# Fitting an antibody to a lipocalin-like protein

A site built from strands and glycine-rich loops poses a mixed chemical problem. Nonpolar side chains lie beside charges and exposed backbone, so a binder that covers the former risks stripping water from the latter. This was the surface presented to an antibody Fv by the target, a lipocalin-like domain-containing protein from Flavobacteriia.

Target sequence: MKRILTLLLIGFLISSCSNDDDISNQIIGNWKLTEAKFYGIEGEGSIDYSDENIIYNFKANGILVVSGGDNAGYTNGEYEYFFGEDHLGGNTDPKVLLVKINNSKWTYDLTNKKMTLGQSYVDGPNLIFERK

Starting Fv: VH: QVQLVQSGAEVKKPGASVKVSCKAFGYTSTYNTDHWVRQAPGQGLEWVGWINNRNGKTNYAQKFQGRVTMTRDTSISTAYMELSRLRSDDTAVYYCARKDIFRVNIQIWGQGTMVTVSS VL: DIQMTQSPSSVSASVGDRVTIACRASESIGSNLNWYQQRPGKAPQLLIYAADGLESGVPSRFSGSGSGTDFTLTINSLQPEDFATYYCQQSYSNIVTFGGGTKLEIK

Folding the sequences together gives this model.
Amino acid sequence: MKRILTLLLIGFLISSCSNDDDISNQIIGNWKLTEAKFYGIEGEGSIDYSDENIIYNFKANGILVVSGGDNAGYTNGEYEYFFGEDHLGGNTDPKVLLVKINNSKWTYDLTNKKMTLGQSYVDGPNLIFERK
Amino acid sequence: QVQLVQSGAEVKKPGASVKVSCKAFGYTSTYNTDHWVRQAPGQGLEWVGWINNRNGKTNYAQKFQGRVTMTRDTSISTAYMELSRLRSDDTAVYYCARKDIFRVNIQIWGQGTMVTVSS
Amino acid sequence: DIQMTQSPSSVSASVGDRVTIACRASESIGSNLNWYQQRPGKAPQLLIYAADGLESGVPSRFSGSGSGTDFTLTINSLQPEDFATYYCQQSYSNIVTFGGGTKLEIK
């Protein structure tokens, strides 16, 4: 009396290290700034931008357009940006996915349709966005 | 452009007090912290403390605790540093320097105020 | 307080040289390290923030690196305007500290 367990090959999930499509498309478009959070020596706090119309438009051509007000991180205008892997700190640190706006590095997170651009790793602000 | 302009040079006797002002131009927000940093002749930079312009909270280096008071008047965009019971080794250039909440660093410095303490 | 140790205290170099300045923190500060340039008789100016972030308007010949306790500022192809004193500064704790400075002199 022998039961042969048929192992259903669940399907080899092809584990891919490629992020080409996700990287190139994730950030492109219009993002409404909803909140800025502050950290560091003066204590924690936040500014709620929900009632304002501050828009970060990450264009496919590598240009960021900021509109809607001068009191929200970047002033209105155009900035060069890079979205991809780079070192956050020293050259010996692992590369991480980040956003560079001109010469400023921001950590990147996209969770539950919210984008967070962060500098809390050096006690700078985190900027929180929703896609528009 | 944002600019910090400090009050003029001061000459004081030992035991006196000095109050240095730092007025901000071109800036309408109080979401910032003003640092005070001094530099004795031929010496390096020494942090004195900061004041949060939004809430008035202060933090001072231990060396200056009990002798320094930092205040601000948001209606005229001006921060102040007062140092009491002056002695000759307080002779220095005193800088105000501003950190905006959207920057991780001090990025704007005043021109400096020379304070000379001599008998 | 977090002690910041710079080395060397002074360096003599020529235009076109590559110069490296070291800064060591007494405990880990992550990437909370800034570099300032001070020309004689002037207020300090920010060069590098967050260990390796180049401030707007600063020439690309300046670069920063490091994390934790050991940091460097590098100037490639030294120019006449680069002869100044350089300071590192930590802002990890609520007590700010500066390094002792590195005076860069023309040879």

Every structure and outcome here was a computational prediction, and none was measured in a lab. Antibody residues carry a VH or VL label and are numbered sequentially along each chain, without an antibody numbering scheme. Each mutant was built on the best design so far, the incumbent, and compared with it.

At the start, VH CDR3 lay against nonpolar target residues including Phe38 and Leu127, while VL gathered around the target's Ser104 and Val122. Salt bridges joined VH Lys99 to target Glu42 and VL Asp52 to target Lys105.

1. The first mutant combined VH I101F with VL S31L. VH Ile101 had rested against target Phe38, while VL Ser31 only grazed target Gly89 and Val122. The predicted effect on binding was favorable, and both mutations were carried forward. VH Phe101 reached target Glu42 as well as Phe38, and VL Leu31 settled against target Leu88, Gly89 and Tyr121. Nearby, VH Asn52 gained a hydrogen bond to the target's Glu42 backbone, and VH Phe102 picked up target Phe38 and Ile47. The larger side chains probably buried more nonpolar surface, though neither could be credited separately.

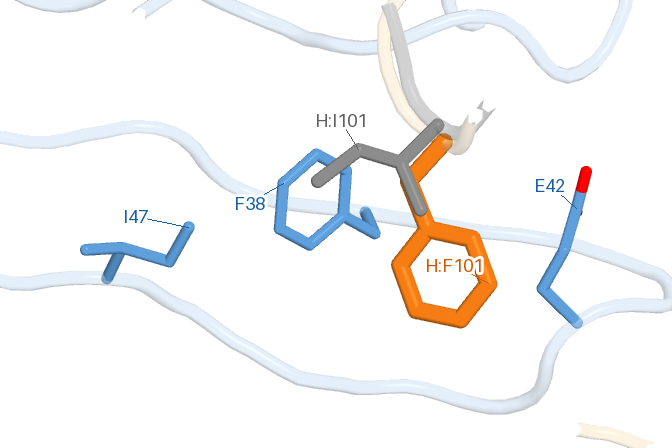
VH I101F beside target Phe38, Glu42 and Ile47, with the old side chain in gray, the new one in orange and target residues in blue. The close-ups each come from a single predicted structure, whose polar contacts are dashed; the discussion ignores those that don't recur across predictions.

2. VH F102L shrank a CDR3 residue whose ring touched target Ala36, Phe38, Ile47, Ala72, Gly73 and Leu127. Predicted affinity was roughly flat, and the incumbent stayed. VH Leu102 kept target Ile47 and Ala72, let go of the others and added Pro125. A branched hydrocarbon could apparently stand in for the ring on this nonpolar patch.

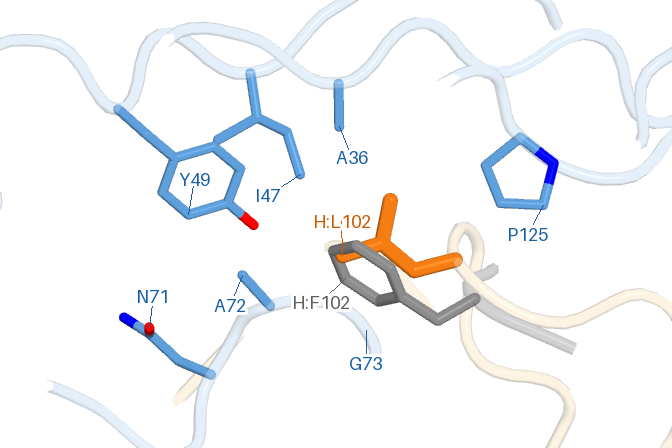
VH F102L among target residues including Ala36, Ile47, Ala72 and Pro125.

3. VL G53S added a side chain at a CDR2 position that had no consistent contact with the target. Judged against the incumbent, it was predicted to improve binding, and it was kept. VL Ser53 hydrogen-bonded to the backbone of target Asn103, and VH Phe102 gained contact with target Tyr49. A small hydroxyl group seemed well suited to the exposed loop backbone.

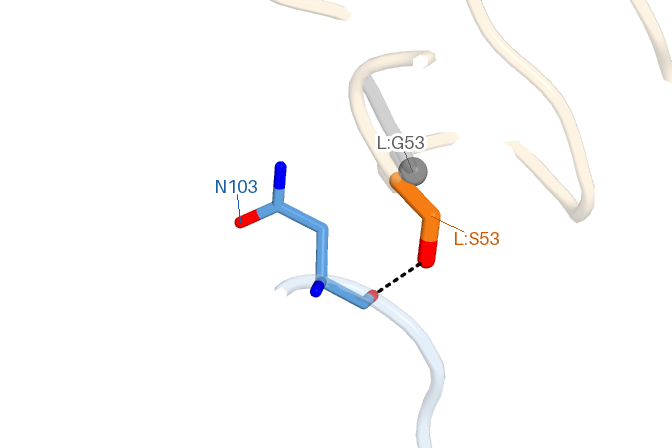
VL G53S beside target Asn103.

4. VH F102Q put an amide in place of the ring lying among target Phe38, Ile47, Tyr49, Leu127 and their neighbors. This mutant was predicted to bind far more loosely and was dropped. VH Gln102 still touched target Ile47 and formed hydrogen bonds with Tyr49 and the backbone of Asn71 and Gly73. Contacts shifted elsewhere too: VH Val104 left target Gln119 and Val122 for a backbone bond to Gly73, and VL Ser53 lost its bond to target Asn103. Since leucine had been tolerated, the likely trouble was polarity, with the new hydrogen bonds failing to repay the lost nonpolar packing.

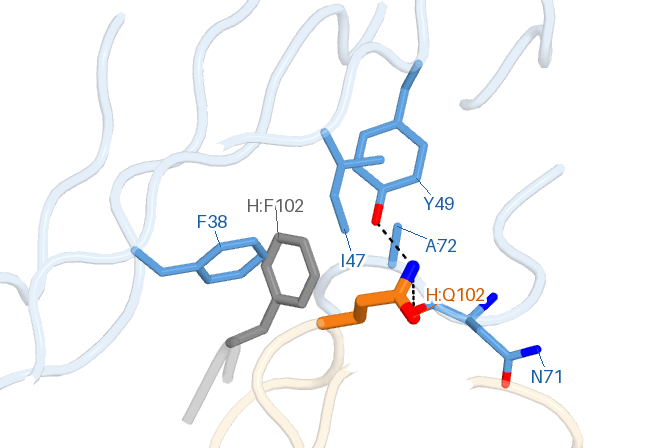
VH F102Q, with the old binder laid onto the new pose, near target Phe38, Ile47, Tyr49, Asn71 and Ala72.

5. VH Y31A/F102L removed two rings that both touched target Ile47, one from CDR1 and one from CDR3. The computed effect was unfavorable for binding, so the incumbent stood. VH Ala31 only brushed target Ile47, VH Leu102 held just Ala72 and Pro125, and a hydrogen bond from the VL Leu54 backbone to target Asn103 disappeared. VH F102L alone had been neutral on an earlier incumbent, which suggested that the cost came from losing the tyrosine, or from uncovering target Ile47 through both mutations together.

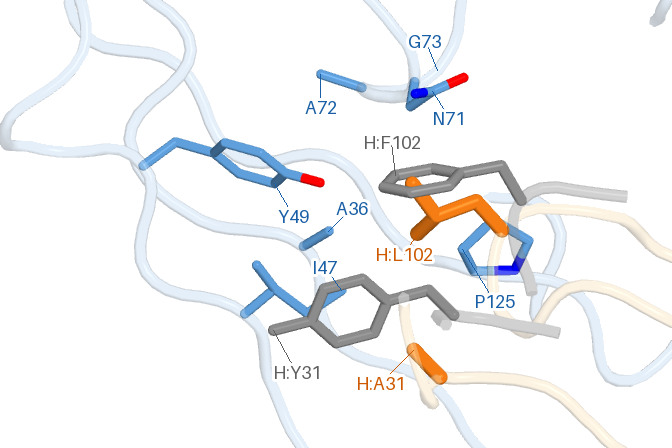
VH Y31A/F102L with target residues including Ile47, Tyr49, Ala72 and Pro125.

6. VH S29A took the hydroxyl off a CDR1 serine that made no lasting contact with the target. Modelled affinity held about level, and the mutation was not kept. The alanine made no lasting contact either, so there was probably little to gain or lose.

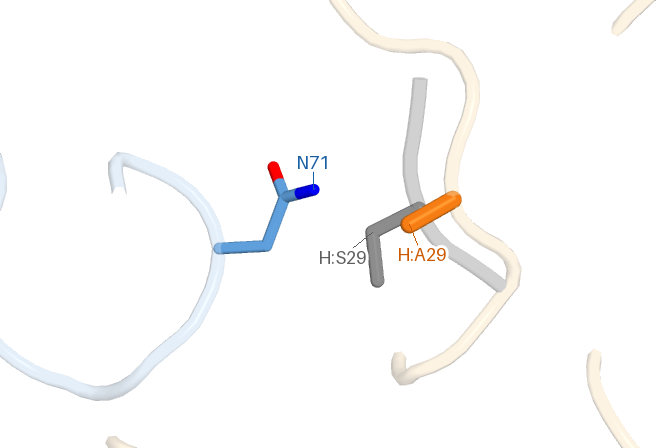
VH S29A shown with target Asn71.

7. VH W50I replaced a CDR2 tryptophan lying across target Ile41 and Glu42. Relative to the incumbent, it was expected to diminish binding, and it was set aside. VH Ile50 reached only target Ile41, while VH Phe102 lost target Ile47 and VL Leu54 lost its bond to target Asn103. Being nonpolar was apparently not enough here, and the broad indole may have both covered this loop and steadied the wider fit.

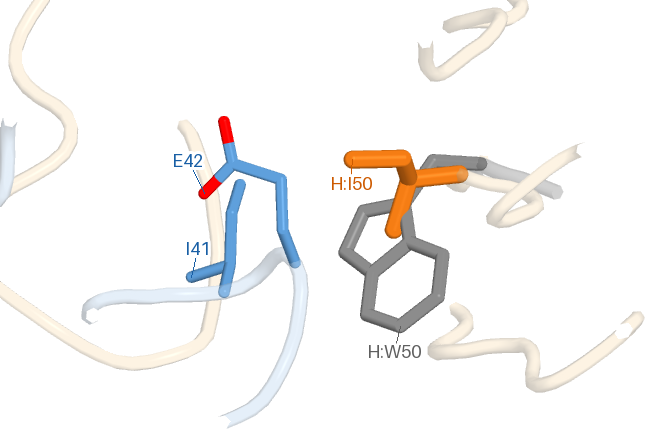
VH W50I beside target Ile41 and Glu42.

8. VH S29K placed a long, positively charged side chain where serine had stayed clear of the target. The mutant was predicted to bind much like the incumbent, which remained in place. Lysine found no regular partner, suggesting, as alanine had, that this position lay outside the working interface.

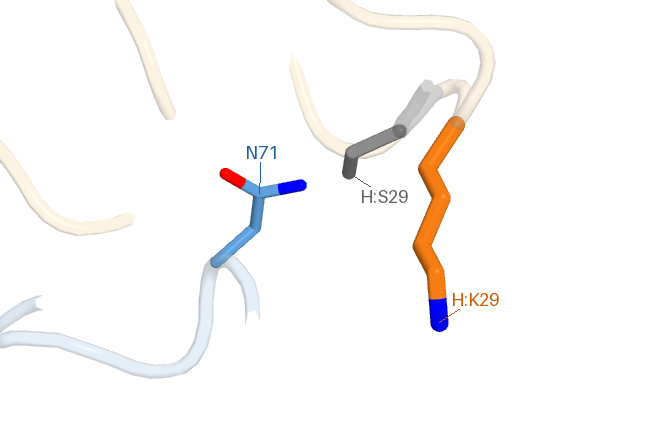
VH S29K shown with target Asn71.

9. VL L31A/S53H changed the leucine resting on target Leu88, Gly89 and Tyr121, along with the serine bonded to target Asn103. Predicted affinity went sharply down, and the pair was discarded. VL Ala31 merely skimmed target Gly89 and Val122. VL His53 gave up target Asn103 to lie against Ser104 and Lys105, bonding to the latter's backbone. Those contacts apparently could not replace the leucine's packing and the serine's bond, though each mutation's share of the loss was unresolved.

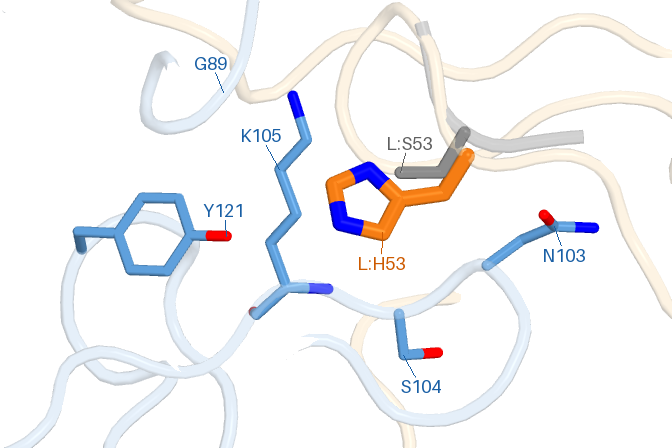
VL S53H with target Gly89, Asn103, Ser104, Lys105 and Tyr121.

10. VH F101N was paired with VL S53H, altering the ring on target Phe38 and Glu42 and, again, the serine at target Asn103. The modelled effect on binding was unfavorable, and neither was kept. VH Asn101 retained only target Phe38, and neighboring VH Phe102 lost target Tyr49, Ala72 and Gly73 while gaining Lys37. VL His53 bonded to target Tyr121 and the Lys105 backbone, and VH Lys99 gained a salt bridge to target Asp123. Disturbed CDR3 packing may have outweighed these polar gains, but either mutation could have been responsible.

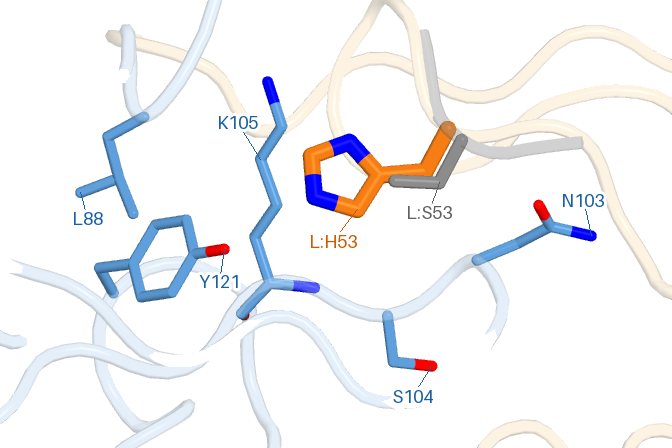
VL S53H with target Leu88, Asn103, Ser104, Lys105 and Tyr121.

11. VH F102H with VL L31A changed the ring on the patch around target Phe38 and the leucine beside target Leu88 and Tyr121. Compared with the incumbent, the pair was predicted to weaken binding, and it was dropped. VH His102 kept target Phe38, Ala72 and Gly73 and hydrogen-bonded to Tyr49, but lost Ala36, Ile47 and Leu127. VL Ala31 touched only target Gly89, and the VL Leu54 bond to target Asn103 was gone. Reduced nonpolar burial at either position, or both, was a plausible cause.

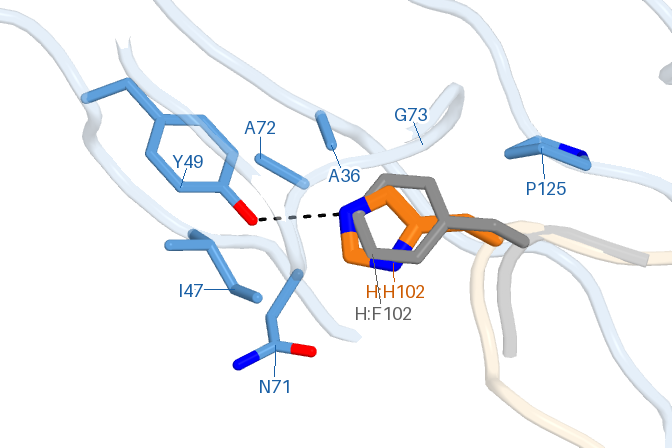
VH F102H among target residues including Ile47, Tyr49, Ala72 and Gly73.

12. VL S91H enlarged a CDR3 serine that lightly touched target Ile41 and Asp123. The mutant was expected to bind about as tightly as the incumbent and was not adopted. VL His91 made only glancing contact with target Val122 and Asp123, so the extra bulk seemed to find no useful fit.

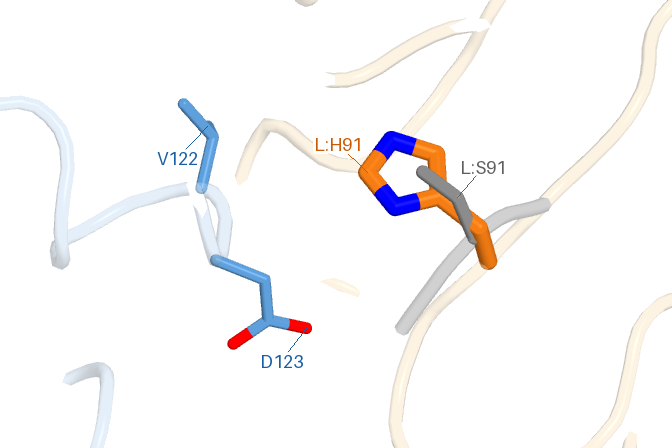
VL S91H beside target Val122 and Asp123.

13. VL N32I/D52W replaced an asparagine against target Val122 and the aspartate paired with target Lys105. Computed affinity was essentially flat, leaving the incumbent unchanged. VL Ile32 stayed on target Val122, while VL Trp52 lay against target Gly89 and Gly90 with the salt bridge gone. VL Leu31 traded target Leu88 for Val122, and VH Val104 lost target Gln119. New packing may have balanced the losses, or the salt bridge may have contributed little.

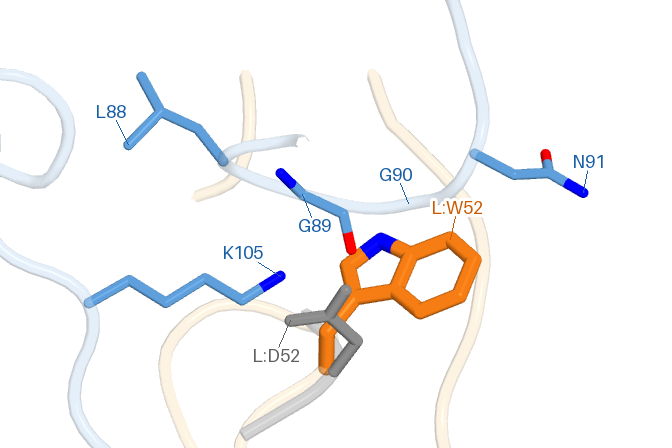
VL D52W with target Leu88, Gly89, Gly90, Asn91 and Lys105.

14. VH N105G removed a CDR3 side chain that had no stable contact with the target. Its predicted effect was favorable for binding, and the mutant became the incumbent. VH Gly105 itself scarcely reached target Asp123, but VH Lys99 now lay against that residue and bonded to its backbone. VL Asp52 also gained a bond to the backbone of target Gly90. The glycine's own contacts did not explain the gain, though its small size or backbone freedom may have let the loop settle closer.

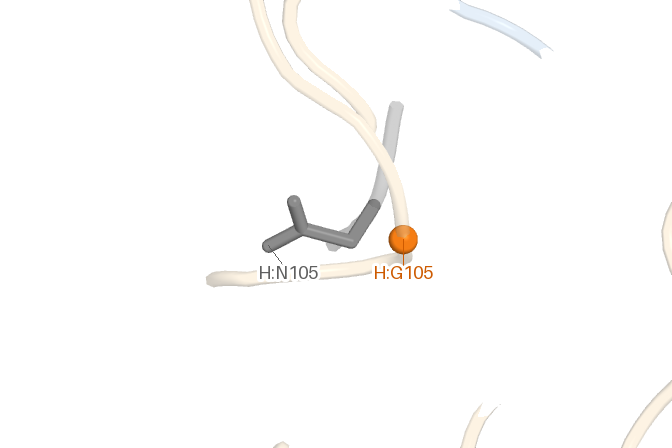
VH N105G, with no target residue near enough to be drawn.

The best design overall carried VH I101F/N105G and VL S31L/G53S. Its predicted binding was far better than that of the starting Fv, and its interface was modelled with confidence.

Final Fv: VH: QVQLVQSGAEVKKPGASVKVSCKAFGYTSTYNTDHWVRQAPGQGLEWVGWINNRNGKTNYAQKFQGRVTMTRDTSISTAYMELSRLRSDDTAVYYCARKDFFRVGIQIWGQGTMVTVSS VL: DIQMTQSPSSVSASVGDRVTIACRASESIGLNLNWYQQRPGKAPQLLIYAADSLESGVPSRFSGSGSGTDFTLTINSLQPEDFATYYCQQSYSNIVTFGGGTKLEIK

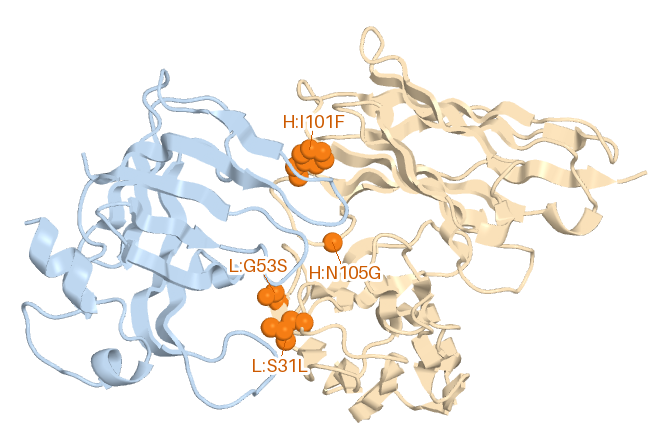
The whole final complex, with the target in pale blue, the Fv in pale orange and side chains that differ from the start as orange spheres.

The predictions favored a nonpolar core supplied by VH. That meant phenylalanine at VH 101 against target Phe38, phenylalanine or leucine at VH 102 near target Ile47 and Ala72, VH Tyr31 over target Ile47, and the broad ring of VH Trp50 on target Ile41. VL Leu31 extended the packing to target Leu88 and Tyr121. Support for VH Tyr31, VH Phe101 and VL Leu31 came only from paired mutations.

Around that core, the predictions favored small residues: serine at VL 53 to bond with the target's Asn103 backbone, and glycine at VH 105. In that setting VH Lys99, which was never varied, engaged both target Glu42 and Asp123. The mutations tried at VH 29, at VL 91 and jointly at VL 32 and 52 made little difference.

The predictions argued against glutamine at VH 102, isoleucine at VH 50, and the combinations that cut VH Tyr31 or VL Leu31 to alanine or put histidine at VL 53. Mutants that acquired hydrogen bonds while giving up core packing were consistently predicted to bind less well.